# Substitutions in a minibinder against TonB

The target is the energy transducer TonB from Marinilabiliales.

Target sequence: MIRIYILTFLFLFANFANGQIADSTEINMVTFIEEPPLFKGDLKEFIQSKLEYPLNAKKDTVEGTIVISFKIDTLGLTINHKVVKGIREDLNNEALRVAKLIKFNRPALQKGRPIEVEYTVPVVFDLRCLKKCR

Starting binder sequence: SELRLLEFSEDPENGRQAAVYERDGERIVIEFEQMAPKILRARLEVAGRTYWLHIRLKEPIERRRGGRPRRRAAQERSRRLVAQLLRRL

This is the structural model for those sequences.
């Protein structure tokens, strides 16, 4: 009787533990790009040069990185901008505003043909820099 | 043929990691950056070509593992991602 309980318990525990540790690292979608979109100049520097630290976020000493995703069309224009990692509304709105200013000089190419691709950029709010870092 | 890990480095605070694998005498370099719980950006070098990758995962990845004893889980996750990427090329 005790041996049966021990085996049943270990079996249930092992299954439960394995289920909780089970690898969930599975790719839903991936885009392979042989030639990435080209931005003339330094994209990080461009973003920082256009970024305006929201007054309330500065007063509240809120810092961090917002991640914006968008598509780059076959002309190099950015469309369909979204916040995929935000902090709060005022910072999110400013990051979106700056991301909408981004234009690429060349779209992504696949085997020499322009293609539309999804792209992500970090937008960093850092009070130590106040538009001077990066 | 299996992916043999030659080099692995990570910056878990920033969601970054890099690895070098070898398979059948071919060197494979991968750099990952986690942009959001389900979104990775990566650079893959294989067979003399460089690919820039935008990856959407089915489930989010937690970034709670650090230190040497916990790096095996990060290394195995990296290996599984690379294997999936190579099959989709």
């Amino acid at each position: 009787m005790i041996r049966i309980y021990i085996l049943t318990f270990l079996f249930l525990f092992a299954n439960f533990a394995n289920g909780q540790i089970a690898d969930s690292t599975e790719i839903n979608m991936v885009t392979f790009i042989e030639e990435p979109p080209l931005f003339k100049g330094d994209l990080k520097e461009f973003i920082q040069s256009k970024l305006e630290y929201p007054l309330n976020a500065k007063k509240d000493t809120v810092e961090g990185t917002i991640v914006i995703s968008f598509k780059i069309d076959t002309l190099g224009l950015t469309i369909n901008h979204k916040v995929v990692k935000g902090i709060r509304e005022d910072l999110n709105n400013e990051a979106l505003r700056v991301a909408k200013l981004i234009k690429f000089n060349r779209p992504a190419l696949q085997k020499g043909r322009p293609i539309e691709v999804e792209y992500t950029v970090p937008v960093v709010f850092d009070l130590r820099c106040l538009k001077k870092c990066r | 043929s299996e992916l043999r890990l030659l080099e692995f480095s990570e910056d878990p605070e920033n969601g970054r990691q890099a690895a070098v694998y070898e398979r059948d005498g071919e060197r494979i370099v991968i750099e990952f950056e986690q942009m959001a719980p389900k979104i990775l950006r990566a650079r893959l070098e294989v067979a003399g070509r460089t690919y820039w990758l935008h990856i959407r995962l089915k489930e989010p990845i937690e970034r709670r593992r650090g230190g040497r004893p916990r790096r095996r889980a990060a290394q195995e996750r990296s290996r599984r991602l690379v294997a999936q990427l190579l099959r989709r090329l």

All structures and changes in binding described here are computed, not measured.

## Trial 1

Given M35F, the model expects greatly diminished binding. The binder's Met35 only grazes target Val67, Lys85, Thr120 and Pro122. The variant has no reliable pose, perhaps because a rigid ring fits less easily than flexible methionine. The starting design remains the template.

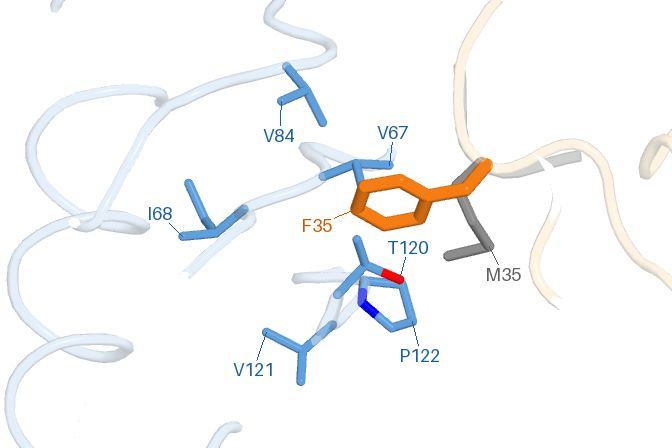
M35F on the earlier pose near target Val67, Thr120 and Pro122, with the old side chain gray, the new one orange and target residues blue. The close-ups each come from a single predicted structure, whose polar contacts are dashed; a bond that most other predictions lack is treated as absent in the text.

## Trial 2

For W52Y with R77T, the predicted outcome is essentially unchanged affinity. Like tryptophan, the binder's Tyr52 shares a backbone hydrogen bond with target Ile33 and packs against Pro36, suggesting that either ring serves. Helix residue 77 loses most of its contact with target Thr25. Neither substitution is kept.

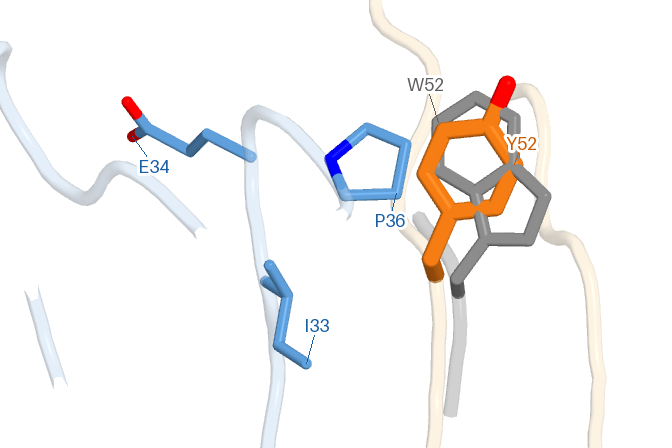
W52Y beside target Ile33, Glu34 and Pro36.

## Trial 3

With L57M and R63I, the binder is predicted to bind about as tightly as the template. Met57 extends leucine's contact with target Ile27 to Thr25 and Glu26, while Ile63 removes a positive loop charge near target Lys85. These apparent advantages bring no net gain, and the template stands.

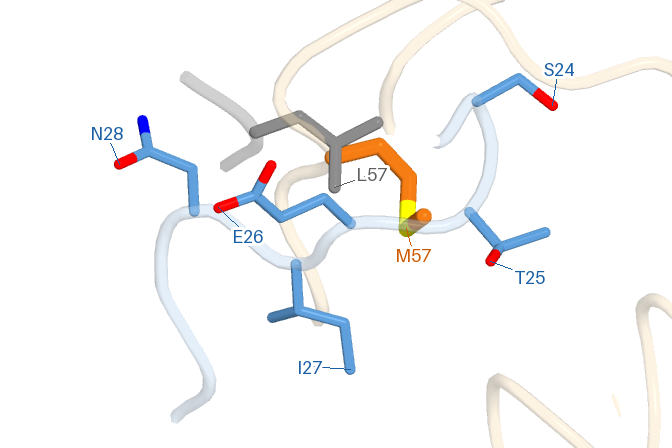
L57M beside target Thr25, Glu26 and Ile27.

## Trial 4

When R41F and K58L are applied, modelled binding weakens. In the template, Arg41 hydrogen-bonds to the backbone of target Thr120, and Lys58 forms a salt bridge with target Glu26. Hydrophobic side chains can do neither, but the variant's pose is uncertain and either change could be responsible. Both are discarded.

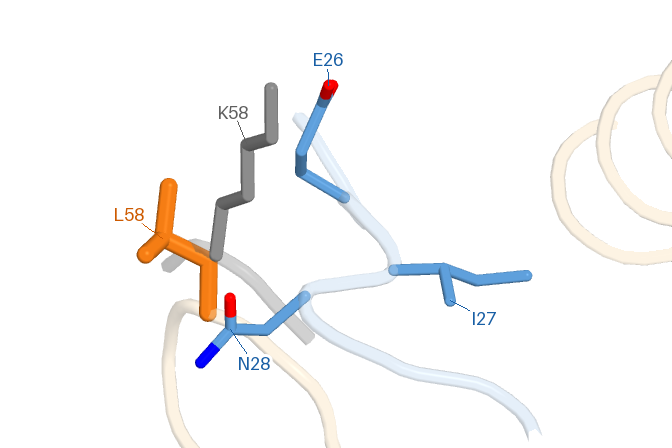
K58L beside target Glu26, Ile27 and Asn28.

## Trial 5

Per the model, R49E with L57Y probably lowers affinity. The binder's Arg49 forms a salt bridge with target Glu34, which glutamate could repel, and tyrosine may be too bulky where Leu57 meets target Ile27. No dependable pose emerges to test either idea, and the pair is dropped.

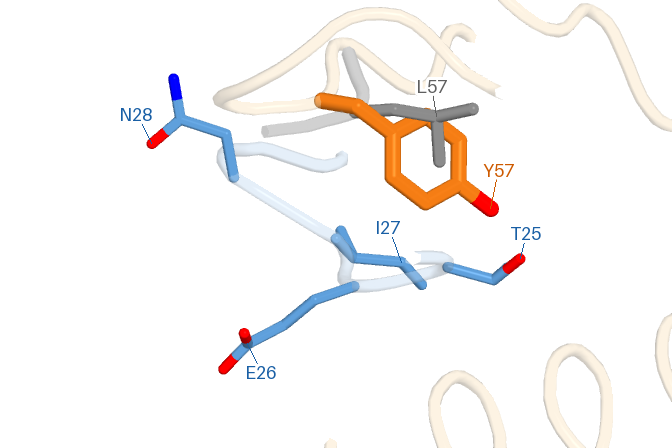
L57Y on the earlier pose near target Glu26 and Ile27.

## Trial 6

Given R41E and R56K, the model expects improved binding. The binder's Glu41 retains the hydrogen bond to the target's Thr120 backbone and now also packs against that residue. Lys56 preserves arginine's backbone bonds to target Asn28 and Met29 and its salt bridge with Glu118. Binder Leu57 and Gln84 add contacts with target Thr25 and Glu26, respectively. The shorter side chains may seat better, though their contributions cannot be separated. This variant becomes the template.

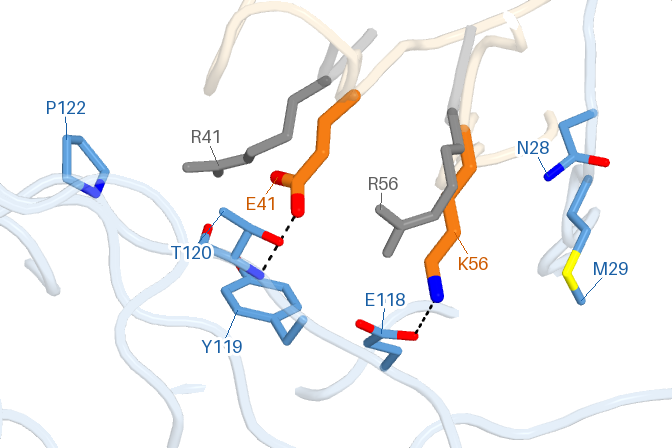
R56K and R41E near target Asn28, Met29, Glu118 and Thr120.

## Trial 7

For I39W with E41R, the predicted outcome is a large loss of affinity. Trp39 keeps isoleucine's contacts with target Val84 and Thr120 and also reaches Glu118, while the restored Arg41 retains its hydrogen bond but not glutamate's packing. Binder His54 gains contacts, yet Lys56 loses its salt bridge with Glu118, possibly through crowding by the tryptophan. Neither change is retained.

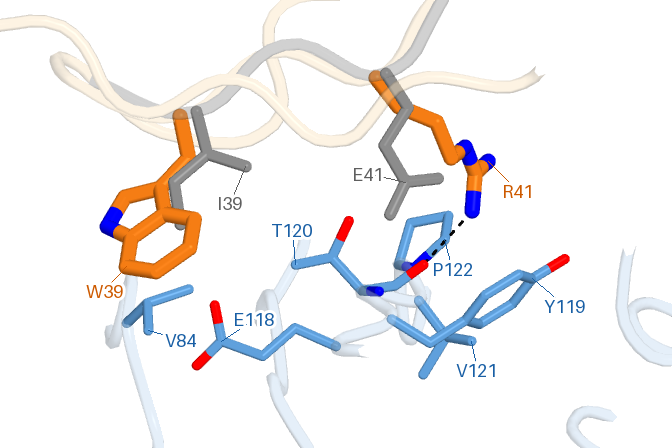
I39W and E41R near target Val84, Glu118 and Thr120.

## Trial 8

With H54N and L81H, the binder is predicted to bind more loosely. Asn54 keeps the backbone bond to target Thr31 but loses histidine's packing against Glu118. His81 trades leucine's contacts with target Thr25 and Ile27 for a hydrogen bond to Glu26, and binder Arg80 replaces Lys58 as that glutamate's salt-bridge partner. The new polar contacts seem not to repay the lost packing, and the template is unchanged.

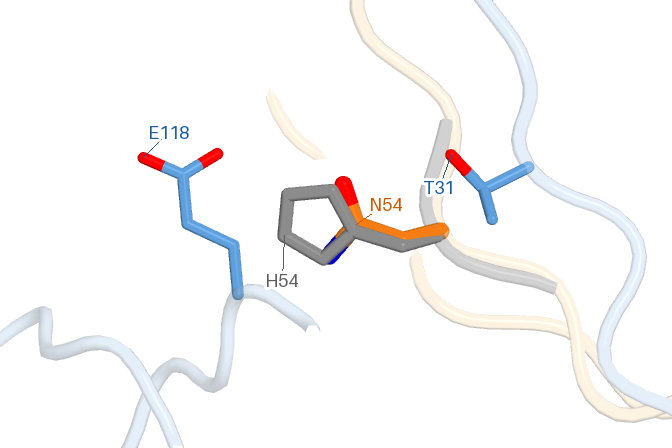
H54N near target Thr31 and Glu118, with the old binder laid onto the new pose.

## Trial 9

When L89Q is applied, modelled binding strengthens. The binder's last residue packs against target Phe32 as either leucine or glutamine, while the Arg49 salt bridge to target Glu34 and the Arg88 contact with Phe32 disappear. The contacts do not explain the gain, although a polar residue may suit a chain end. L89Q joins the template.

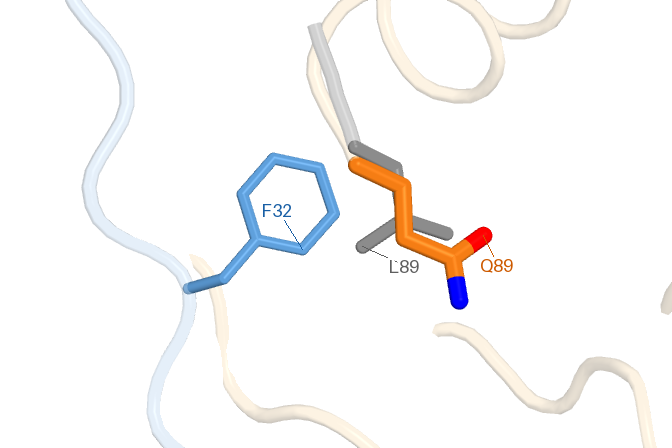
L89Q beside target Phe32.

## Trial 10

Per the model, L44K with Q84D probably lowers affinity sharply, and neither is kept. Lysine puts a charge where the binder's Leu44 brushes target Phe32. Aspartate is shorter than Gln84 and cannot donate hydrogen bonds, so it may forfeit that residue's bonds to the backbone of target Thr25 and Ile27. Without a reliable pose, both explanations are tentative.

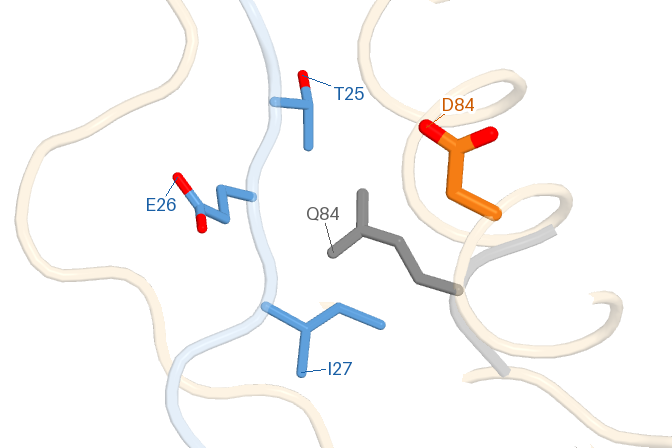
Q84D on the earlier pose near target Thr25, Glu26 and Ile27.

## Trial 11

Given L44F and R77G, the model expects greatly diminished binding, with no trustworthy pose. Phenylalanine adds bulk beside target Phe32. Glycine removes the binder's Arg77 side chain, which here forms a salt bridge with target Asp23 and packs against Thr25. Since threonine is tolerated at 77 in trial 2, helix destabilization or crowding at 44 seems likelier than those lost contacts to be the cause. The template stands.

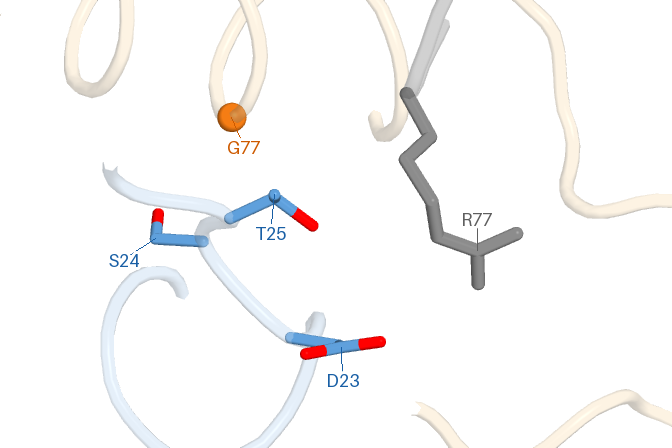
R77G on the earlier pose near target Asp23 and Thr25.

## Trial 12

For P69L with A73E, the predicted outcome is little change in affinity. Neither helix position has a steady target contact in the template, and afterwards Glu73 only skims target Gln20. Both appear peripheral, and neither substitution is adopted.

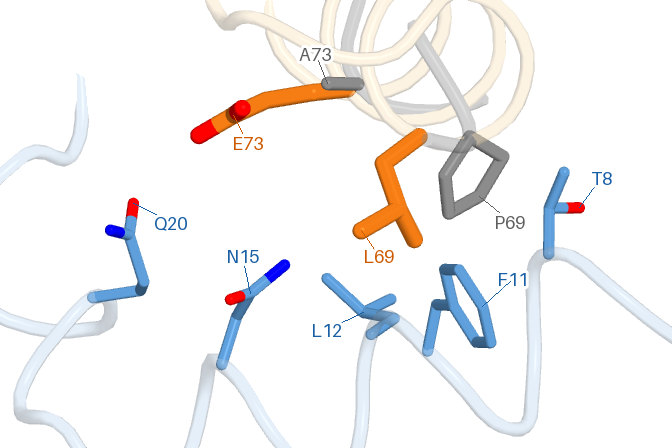
P69L and A73E near target Leu12, Asn15 and Gln20, with the old binder laid onto the new pose.

## Trial 13

With Q17W and A42G, the binder is predicted to bind more tightly. Neither strand position touches the target steadily before or after, so contacts offer no explanation. An indirect effect through the binder's sheet is possible. Both substitutions enter the template.

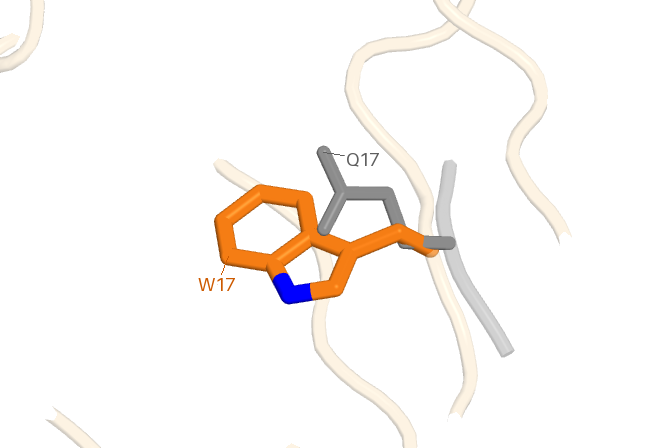
Q17W, with no target residue close enough to be drawn.

## Trial 14

When R77N is applied, modelled binding stays about the same. The binder's Arg77 packs against target Thr25, whereas asparagine only grazes Asp23 and Thr25, and the pose shifts. As in trial 2, the long basic side chain seems dispensable. The template keeps arginine.

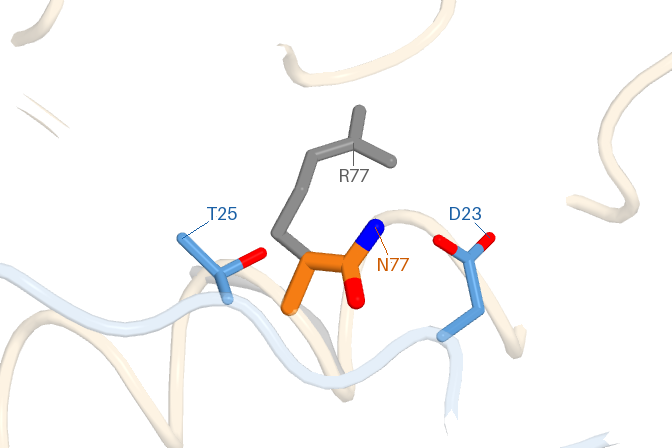
R77N near target Asp23 and Thr25.

## Trial 15

Per the model, K58R probably leaves affinity much as it is. The binder's Arg58 keeps the backbone bond to target Glu26 and the packing against Asn28. It loses the Glu26 salt bridge but gains a hydrogen bond to the Thr25 backbone, apparently an even exchange. Lysine is retained.

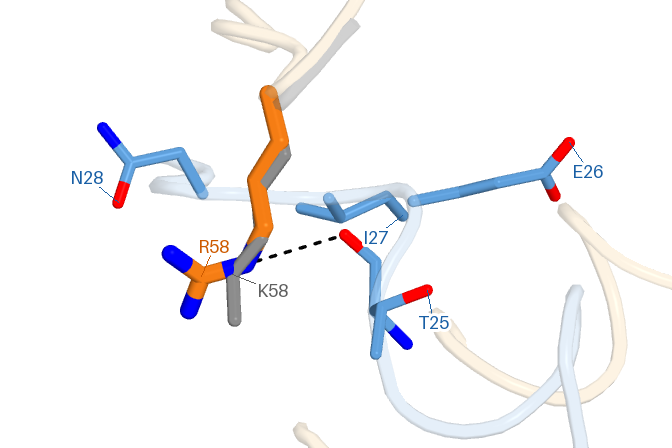
K58R near target Thr25, Glu26 and Asn28, with the old binder laid onto the new pose.

## Trial 16

Given A73S and L81G, the model expects greatly diminished binding. Binder residue 73 remains out of steady contact, but Gly81 loses leucine's packing against target Thr25 and Ile27 and may loosen the helix. The pose shifts: binder Arg77 and Gln84 release Thr25, while Leu3 and Phe8 meet the target's hydrophobic N-terminal segment. L81G is the likelier cause, though it is not tested alone. Both are discarded.

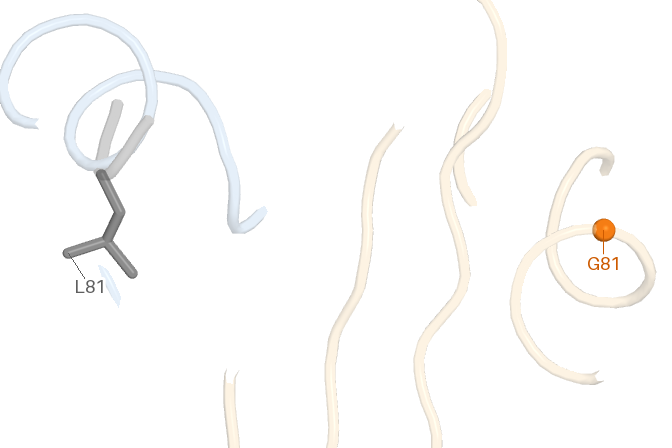
L81G with the old binder laid onto the new pose and no target residue close enough to be drawn.

## Trial 17

For W52I, the predicted outcome is a large loss of affinity. The template's Trp52 packs against target Ile33, Pro36 and Tyr119 and shares a backbone bond with Ile33. Isoleucine yields no reliable pose. Together with the tolerance of tyrosine in trial 2, this suggests a need for a broad aromatic surface rather than hydrophobicity alone. Tryptophan stays.

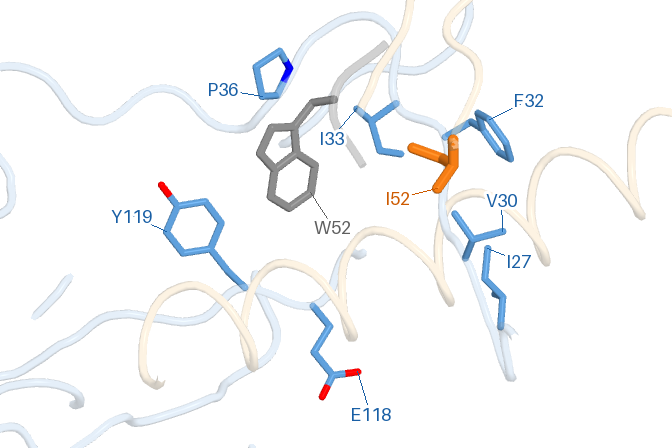
W52I on the earlier pose near target Ile33, Pro36 and Tyr119.

## Final design

The best design comes from trial 13 and carries Q17W, R41E, A42G, R56K and L89Q. Its modelled interface is confident, and its predicted binding is far better than that of the starting design.

Final binder sequence: SELRLLEFSEDPENGRWAAVYERDGERIVIEFEQMAPKILEGRLEVAGRTYWLHIKLKEPIERRRGGRPRRRAAQERSRRLVAQLLRRQ

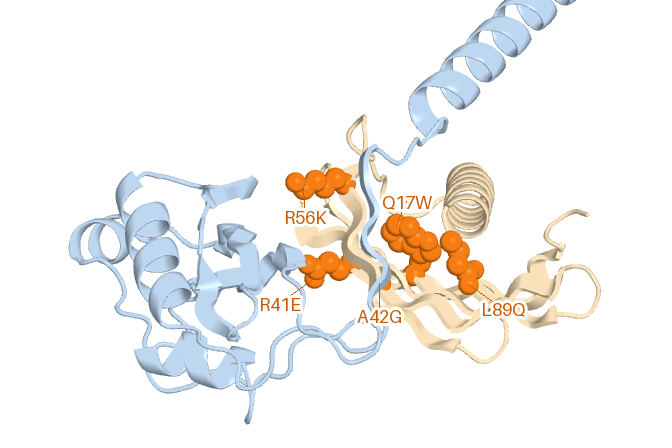
The final complex, with the target pale blue, the binder pale orange and side chains that differ from the start as orange spheres.

## What the target favors

The predictions favor a binder whose residues 52, 54, 56 and 58 pair through backbone hydrogen bonds with the target from Glu26 to Ile33. Position 52 prefers an aromatic ring against target Pro36. Binder His54 and Lys56 engage target Glu118, Ile39 and Glu41 meet Thr120, and position 58 accepts lysine or arginine beside Glu26.

Target Ile27, Val30 and Phe32 form a hydrophobic patch covered by binder Leu44, Tyr51, Leu53, Ile55, Leu57, Leu81 and Leu85, with Gln84 and Arg88 bonding to the neighboring target backbone. Position 77 tolerates small polar residues, and glutamine is preferred over leucine at 89.

The clearest changes to avoid are phenylalanine at 35 and isoleucine at 52. Less certainly, because they are tested only in pairs, the predictions disfavor extra bulk at 39, 44 or 57, charge at 44, aspartate at 84, loss of leucine at 81, and glycine in the contacting helix.